# Side-chain replacements in a minibinder against a Fis family transcriptional regulator

Target, a Fis family transcriptional regulator from Betaproteobacteria: MRKRGKRFTTRRDPSAFLRTLVGVKPLEQDQQTDLSIAYRMSFESLRTGHGKETDFHTIACSLNIALVLAERGYGAEWVEQVKAAQVGLVRRMERGQRTGRWGLDGEAMTAMSDALSLHDEQIALATQREIREAIAEVHRRVTIGEVFETENA

Starting minibinder, 94 residues: EDVFEELVEEFTEEDLKEFMKLLEEYLKLFEEYKKDLSNKELFNKIKEVSDKLVEIALKNNKYGRKGTPEGRSLVKIYFYLVPIQALLFGPPEV

Backbone model:
Amino acid sequence: MRKRGKRFTTRRDPSAFLRTLVGVKPLEQDQQTDLSIAYRMSFESLRTGHGKETDFHTIACSLNIALVLAERGYGAEWVEQVKAAQVGLVRRMERGQRTGRWGLDGEAMTAMSDALSLHDEQIALATQREIREAIAEVHRRVTIGEVFETENA
Amino acid sequence: EDVFEELVEEFTEEDLKEFMKLLEEYLKLFEEYKKDLSNKELFNKIKEVSDKLVEIALKNNKYGRKGTPEGRSLVKIYFYLVPIQALLFGPPEV
Repeated sequence: MRKRGKRFTTRRDPSAFLRTLVGVKPLEQDQQTDLSIAYRMSFESLRTGHGKETDFHTIACSLNIALVLAERGYGAEWVEQVKAAQVGLVRRMERGQRTGRWGLDGEAMTAMSDALSLHDEQIALATQREIREAIAEVHRRVTIGEVFETENA
Repeated sequence: EDVFEELVEEFTEEDLKEFMKLLEEYLKLFEEYKKDLSNKELFNKIKEVSDKLVEIALKNNKYGRKGTPEGRSLVKIYFYLVPIQALLFGPPEV
């Protein structure tokens, strides 16, 4: 069985970056680093047992952006893995709300680590406009209630 | 149209001022943290400011609800995109 998410060939066409009249560029290296550090700080807090509810919110935001980017061709074969990370996140958030203990179990940690690795690759390939549009789409989904649902878990 | 404007639309004037102050502090601390990622003091300061930003958004977000068992409601309360947008594209004008 082929590994999923190993390549993002549909979005690695160099001519797409060179042909845009508006000079659409991928994120600058500093921007990629900024975004990665932002969600990795929350993941580190959750991994080390120092997590809070806000860490779950930050990761949920990142996973929804990852989902939109995957749907739009950046790692489309990994959509189910992103959804699996979301299922694990919601399960652990519900436990945190009930118990006051905000952390991941091993299964959720593995799924989330895999999804964030995909997101690192998405950030390296998507253009600034595509990232801005994905953020806007996540916001739109939140306002009309079309964010991830647990019924399929 | 504008993610920032929609997210803060329901903020009180007082909470909006505090949010913008914290967002500026977040960006400043983040720039210093990037210079030395082993700096645990800056790590903790950034986390504290980020937590406060999220708390203000949760307090004022008309689309979020706490205490419901539905997964959709729980997921809706968890999207706070403005600090990420500010990191990537600069703070919004107010």

The site was largely helical. Binder helix 2 lay against target D34, I37 and M41, while helix 3 met M41 and a polar stretch of the target comprising K52, T54, D55 and H57. From binder helix 5, L81 reached a mostly hydrophobic patch formed by target C61, I135, V138 and H139, and binder L88 covered target Q31 and L35. Binder helix 1 also rested on target H139.

All structures and outcomes were predicted computationally, and none was measured. Each variant was built on and compared with the baseline, the best design up to that point. Replacements always refer to the binder.

## E1M/F30H/I77Q/Y78Q

E1M/F30H/I77Q/Y78Q outperformed the starting design in silico and became the baseline. Binder I77 had only grazed target H57, whereas Q77 met target A60 and hydrogen-bonded to N64. Position 78, previously unengaged, reached target V142 and T143. Binder H30 kept target D34 and I37 but lost A38, and position 1 stayed outside the interface. The added polar contacts may have helped, although no replacement could be credited individually.

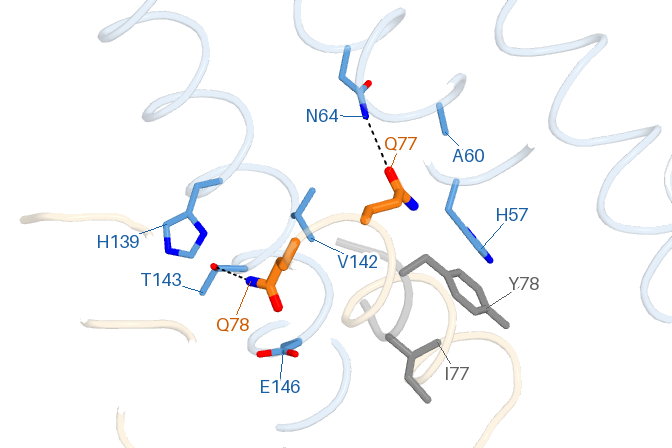
I77Q/Y78Q, with the old binder laid onto the new pose, showing old side chains in gray, new ones in orange and target residues, including A60, N64, V142 and T143, in blue. In every panel, a dashed line is a polar contact in that particular model; the text goes by what most predictions agree on, which may be fewer bonds.

## Y80L/L87K

Y80L/L87K was level with the baseline by the score and was not retained. Leucine at position 80 touched target T54 and H57 in place of the tyrosine's T58 and C61. Binder K87 lay against target D34, as leucine had, without forming a salt bridge. Target H139 lost binder E6 but gained hydrogen bonds from binder Q78 and Q85, so the changes may have balanced.

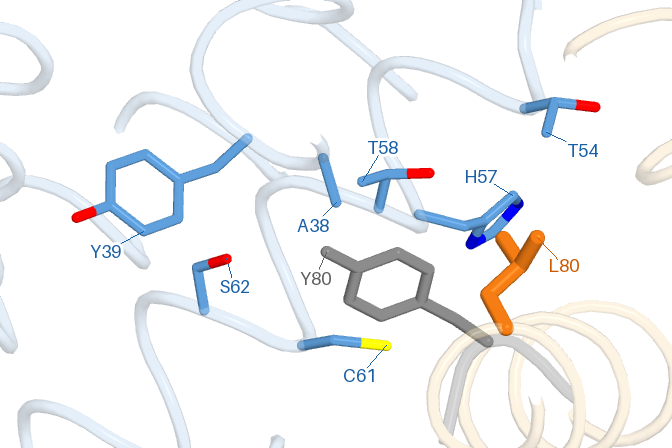
Y80L among target T54, H57, T58 and C61.

## E6D/L87G

E6D/L87G made no appreciable difference in silico, and the baseline stood. The shorter binder D6 still hydrogen-bonded to target H139, though it no longer packed there, and G87 gave up contact with target D34. The pose also moved. Since both lysine and glycine had been tolerated, binder L87 appeared to contribute little.

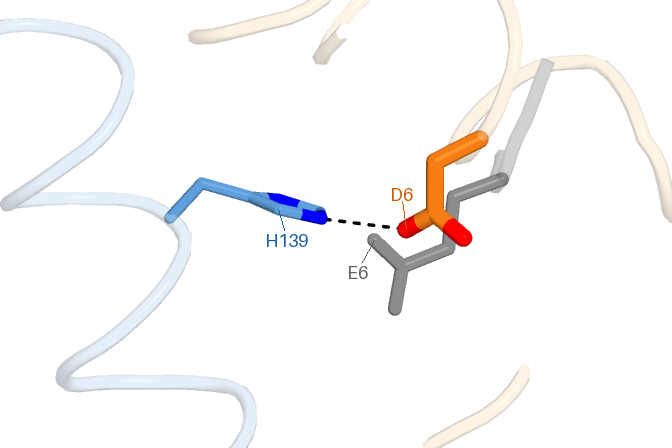
E6D beside target H139.

## K34Q/I84E

K34Q/I84E was far inferior by the score and was discarded. Binder K34 had formed salt bridges with target D30 and D34, for which neutral glutamine substituted hydrogen bonds. Binder E84 remained against target L35, placing a carboxylate on a hydrophobic side chain, and the binder shifted. Either the lost charge pairing or the cost of desolvating the glutamate could have been responsible.

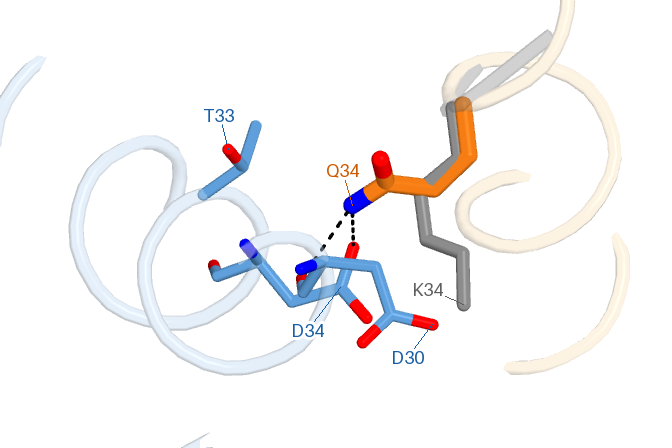
K34Q near target D30, T33 and D34, with the old binder laid onto the new pose.

## L74I

The single replacement L74I was superior by the score and was carried forward. Both isomers contacted target V142. Elsewhere, binder Y80 gained a hydrogen bond to target S62, while binder Q78 lost one to target T143. The β-branched side chain may have adjusted how helix 5 sat, but the contacts offered no clear explanation.

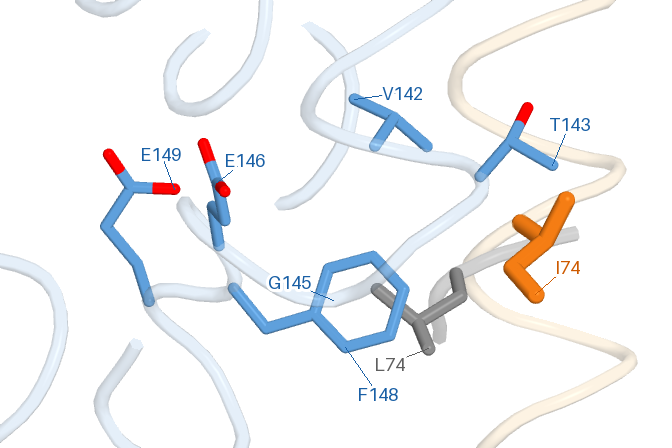
L74I with target V142, T143 and nearby residues.

## S73Y

With S73Y, the design performed about as well as the baseline in silico, and serine was kept. A hydrogen bond to target H57 gave way to packing of the aromatic ring against target H57 and V147, apparently an even exchange.

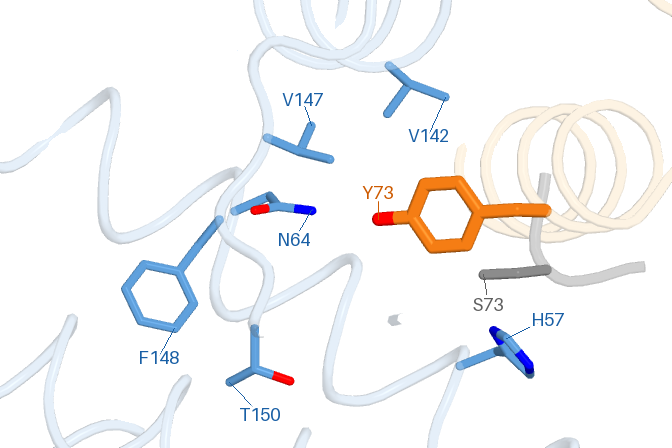
S73Y near target H57, V142 and V147.

## Q78Y

Q78Y outperformed the baseline in silico by a wide margin and was adopted, restoring the starting residue. Glutamine had touched and hydrogen-bonded to target H139, whereas tyrosine spanned both H139 and V142. A broad, rigid ring plausibly covered this partly nonpolar surface better than a flexible amide. Binder L88 also reached target L27, and binder D51 hydrogen-bonded to target T54. The earlier variant containing Y78Q may thus have improved despite that replacement.

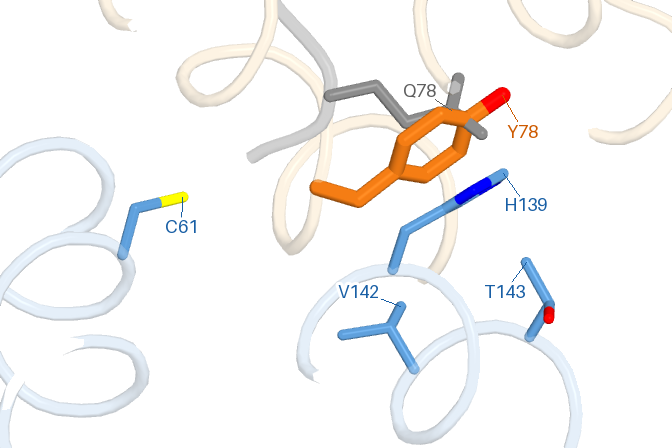
Q78Y beside target H139, V142 and T143.

## L88S

L88S underperformed severely in silico and was set aside. The backbone hydrogen bond to target Q31 survived, but leucine's packing against target L27, Q31 and L35 disappeared, and the pose changed. This isolated replacement suggested that the position depended on nonpolar bulk, which a small, polar serine could not supply.

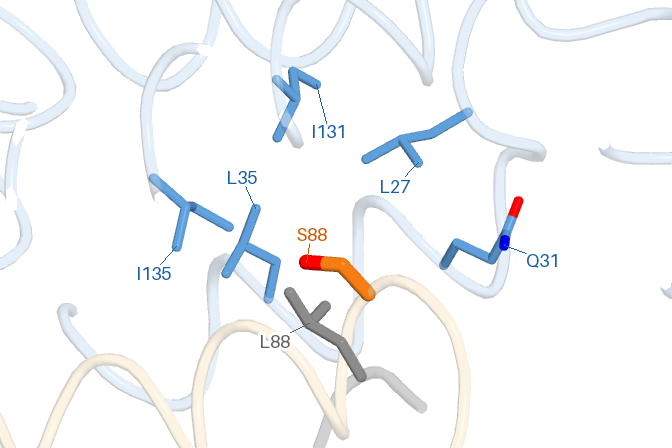
L88S facing target L27, Q31 and L35.

## K34I/F43R/Y78Q/F89W

By the score, K34I/F43R/Y78Q/F89W was comparable to the baseline, which remained in place. Binder I34 lacked the salt bridges to target D30 and D34, and R43 kept phenylalanine's contact with target M41. Binder Q78 hydrogen-bonded to target H139 and T143 while still touching V142. The larger binder W89 extended to target I131 and I135 and hydrogen-bonded to Q128. These additions may have offset the loss of the tyrosine and lysine, but the effects could not be separated.

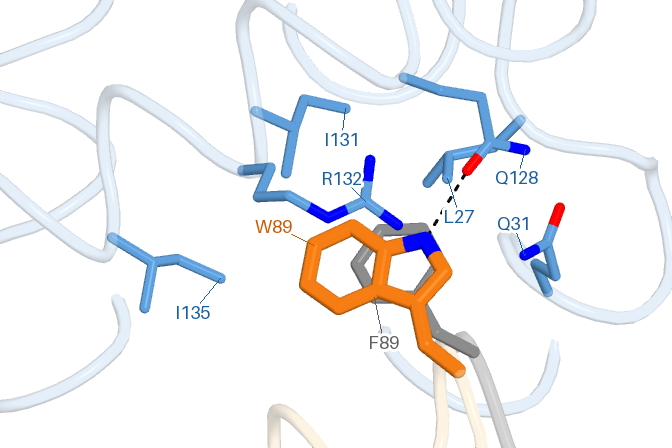
F89W among target Q128, I131, R132 and I135.

## V3R/I74W/L81V/F89W

V3R/I74W/L81V/F89W proved markedly inferior by the score and was dropped. Binder L81 had contacted target C61, I65, I135, V138 and H139, of which valine reached only I135. Binder R3 stayed on target H139, binder W74 lay against target V142, and binder W89 again hydrogen-bonded to target Q128. As the pose moved, binder L88 left target L35. Underfilling at position 81 was a plausible cause, though not an isolated one.

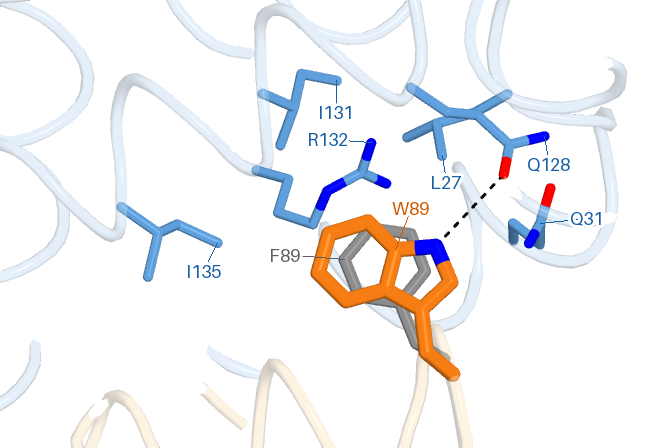
F89W with target Q128, R132 and I135.

## E6Q/L81F

In silico, E6Q/L81F greatly underperformed the baseline and was not kept. Binder F81 touched the same target residues as leucine, and Q6 preserved the hydrogen bond to target H139 but not the packing. Binder Y78 lost target V142, and binder D51 its hydrogen bond to target T54. The larger, flat ring may have fitted the patch poorly and disturbed its neighbors, although E6Q could also have contributed.

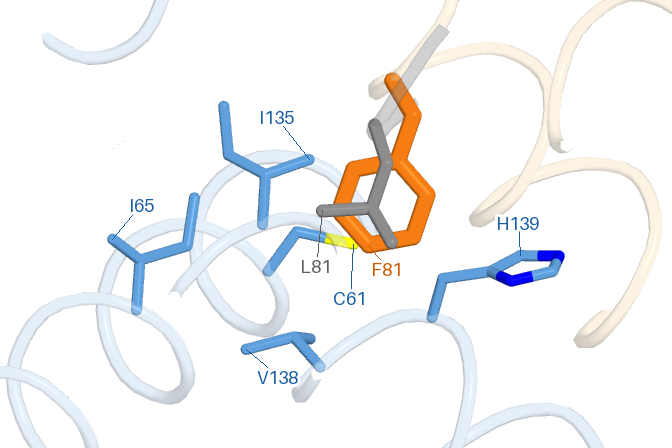
L81F among target C61, I65, I135, V138 and H139.

## V3H/P69S

V3H/P69S was far inferior to the baseline by the score, so neither replacement was retained. Histidine lost the valine's contact with target H139. Binder P69 had only brushed target N152, whereas S69 met the terminal target residue A153. Uncovering target H139 or removing proline's backbone constraint may have mattered, but these modest contact changes did not explain so large a decline.

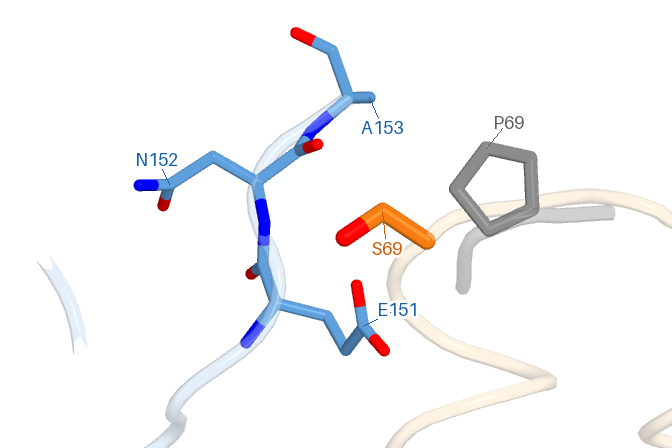
P69S near target E151, N152 and A153.

## H30Q/F43Y/Y63Q/Y78Q

H30Q/F43Y/Y63Q/Y78Q underperformed heavily in silico and was discarded. Binder Q30 lost histidine's hydrogen bond to the backbone of target D34 and most of its packing, and Q63 no longer reached target T143. Binder Y43 and Q78 kept their predecessors' partners in a shifted pose. Exchanging several rings for flexible glutamines probably loosened the fit, consistent with the earlier preference for tyrosine at position 78.

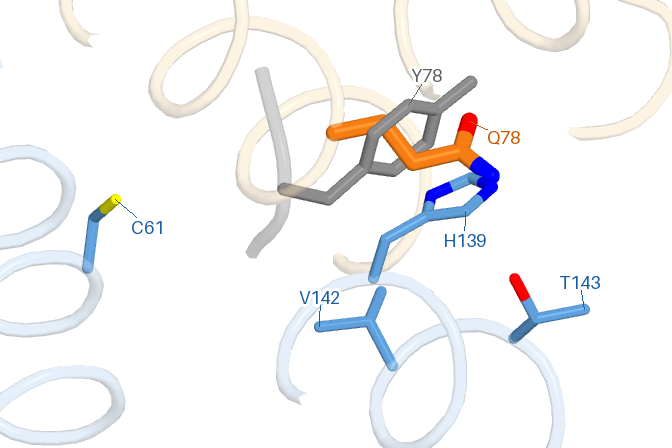
Y78Q beside target H139, V142 and T143.

## V3F/S73I/K76Y/L81A

By the score, V3F/S73I/K76Y/L81A was greatly inferior, leaving the baseline unchanged. Of leucine's contacts, binder A81 retained only a glancing one with target I135. Binder Y76 lost the salt bridge to target E53, binder F3 spread onto target I135 and A136, and position 73 remained marginal. The binder moved, with Y78 leaving target V142 and L88 leaving target L35. Vacating the hydrophobic patch was a likely contributor.

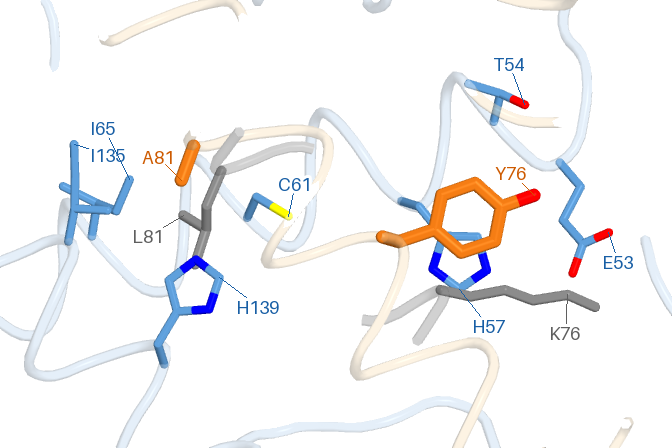
K76Y/L81A with target E53, H57, C61, I65 and I135.

## Q77S/P83R

Q77S/P83R outperformed the baseline in silico and succeeded it. Binder S77 touched target V142, as glutamine had. Proline at position 83 had made no lasting contact, whereas arginine hydrogen-bonded to target T58. Binder R72 also gained a salt bridge to target E53, although binder L88 lost target L27. The new polar contacts and the removal of a proline from helix 5 could both have helped, but neither replacement was tested alone.

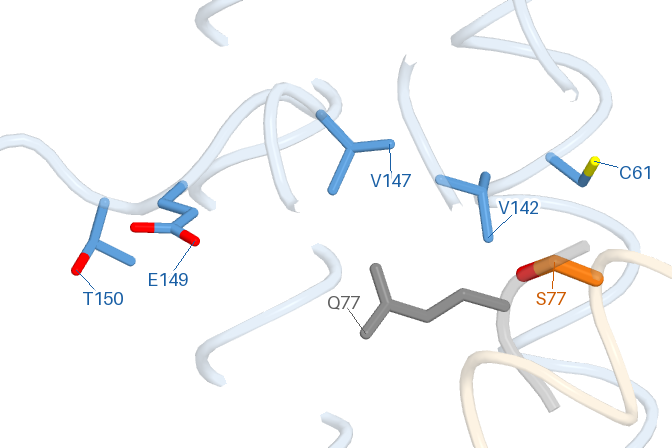
Q77S near target C61, V142 and V147.

## K76Y

K76Y alone was neither superior nor inferior by the score, and lysine was retained. Tyrosine gave up the salt bridge to target E53 and the hydrogen bond to T54 but rested against both residues and H57. Packing apparently compensated, suggesting that K76Y had not driven the decline of V3F/S73I/K76Y/L81A.

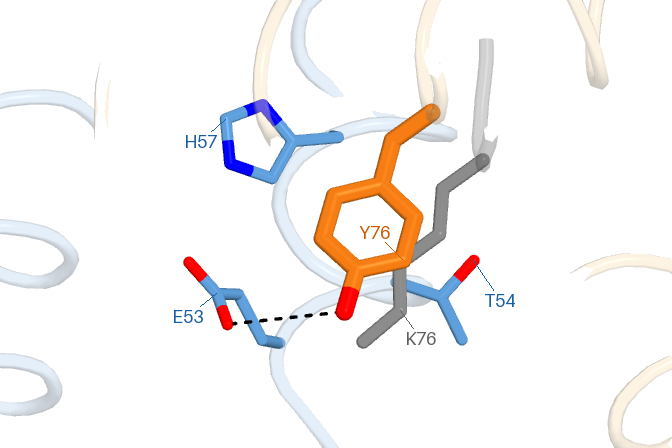
K76Y beside target E53, T54 and H57.

## Retained replacements: E1M/F30H/L74I/I77S/P83R

The best design overall arose from the Q77S/P83R variant and was far superior to the start by the score, with a confidently predicted interface.

Final sequence: MDVFEELVEEFTEEDLKEFMKLLEEYLKLHEEYKKDLSNKELFNKIKEVSDKLVEIALKNNKYGRKGTPEGRSIVKSYFYLVRIQALLFGPPEV

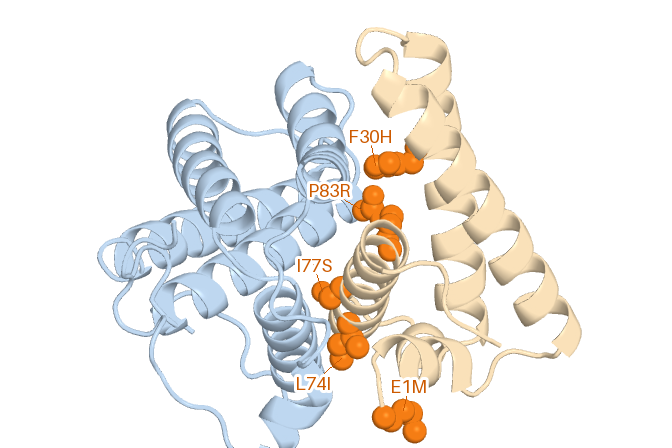
The final complex, with the target in pale blue, the binder in pale orange and side chains differing from the start as orange spheres.

The predictions favored a binder whose helix 5 supplied well-fitted nonpolar side chains: leucine at 81 on target C61, I65, I135, V138 and H139, leucine at 88 on target Q31 and L35, tyrosine at 78 across target H139 and V142, and isoleucine at 74 beside target V142. Single replacements supported the choices at 74, 78 and 88, whereas the case for L81 rested on combined variants.

Around this core, the favored design covered target I37 and M41 with binder H30, Y33, F43 and I46. It met the target's acidic residues with basic ones, pairing binder K34 with target D30 and D34, K47 with target D55, and R72 and K76 with target E53. Binder R83 added a hydrogen bond to target T58. Positions 73, 76 and 87 appeared tolerant.

The predictions argued most directly against serine at 88 and glutamine at 78. They also disfavored every variant that made binder L81 smaller or aromatic, replaced binder V3, or placed an acid at 84 against target L35, although each of those changes was accompanied by others.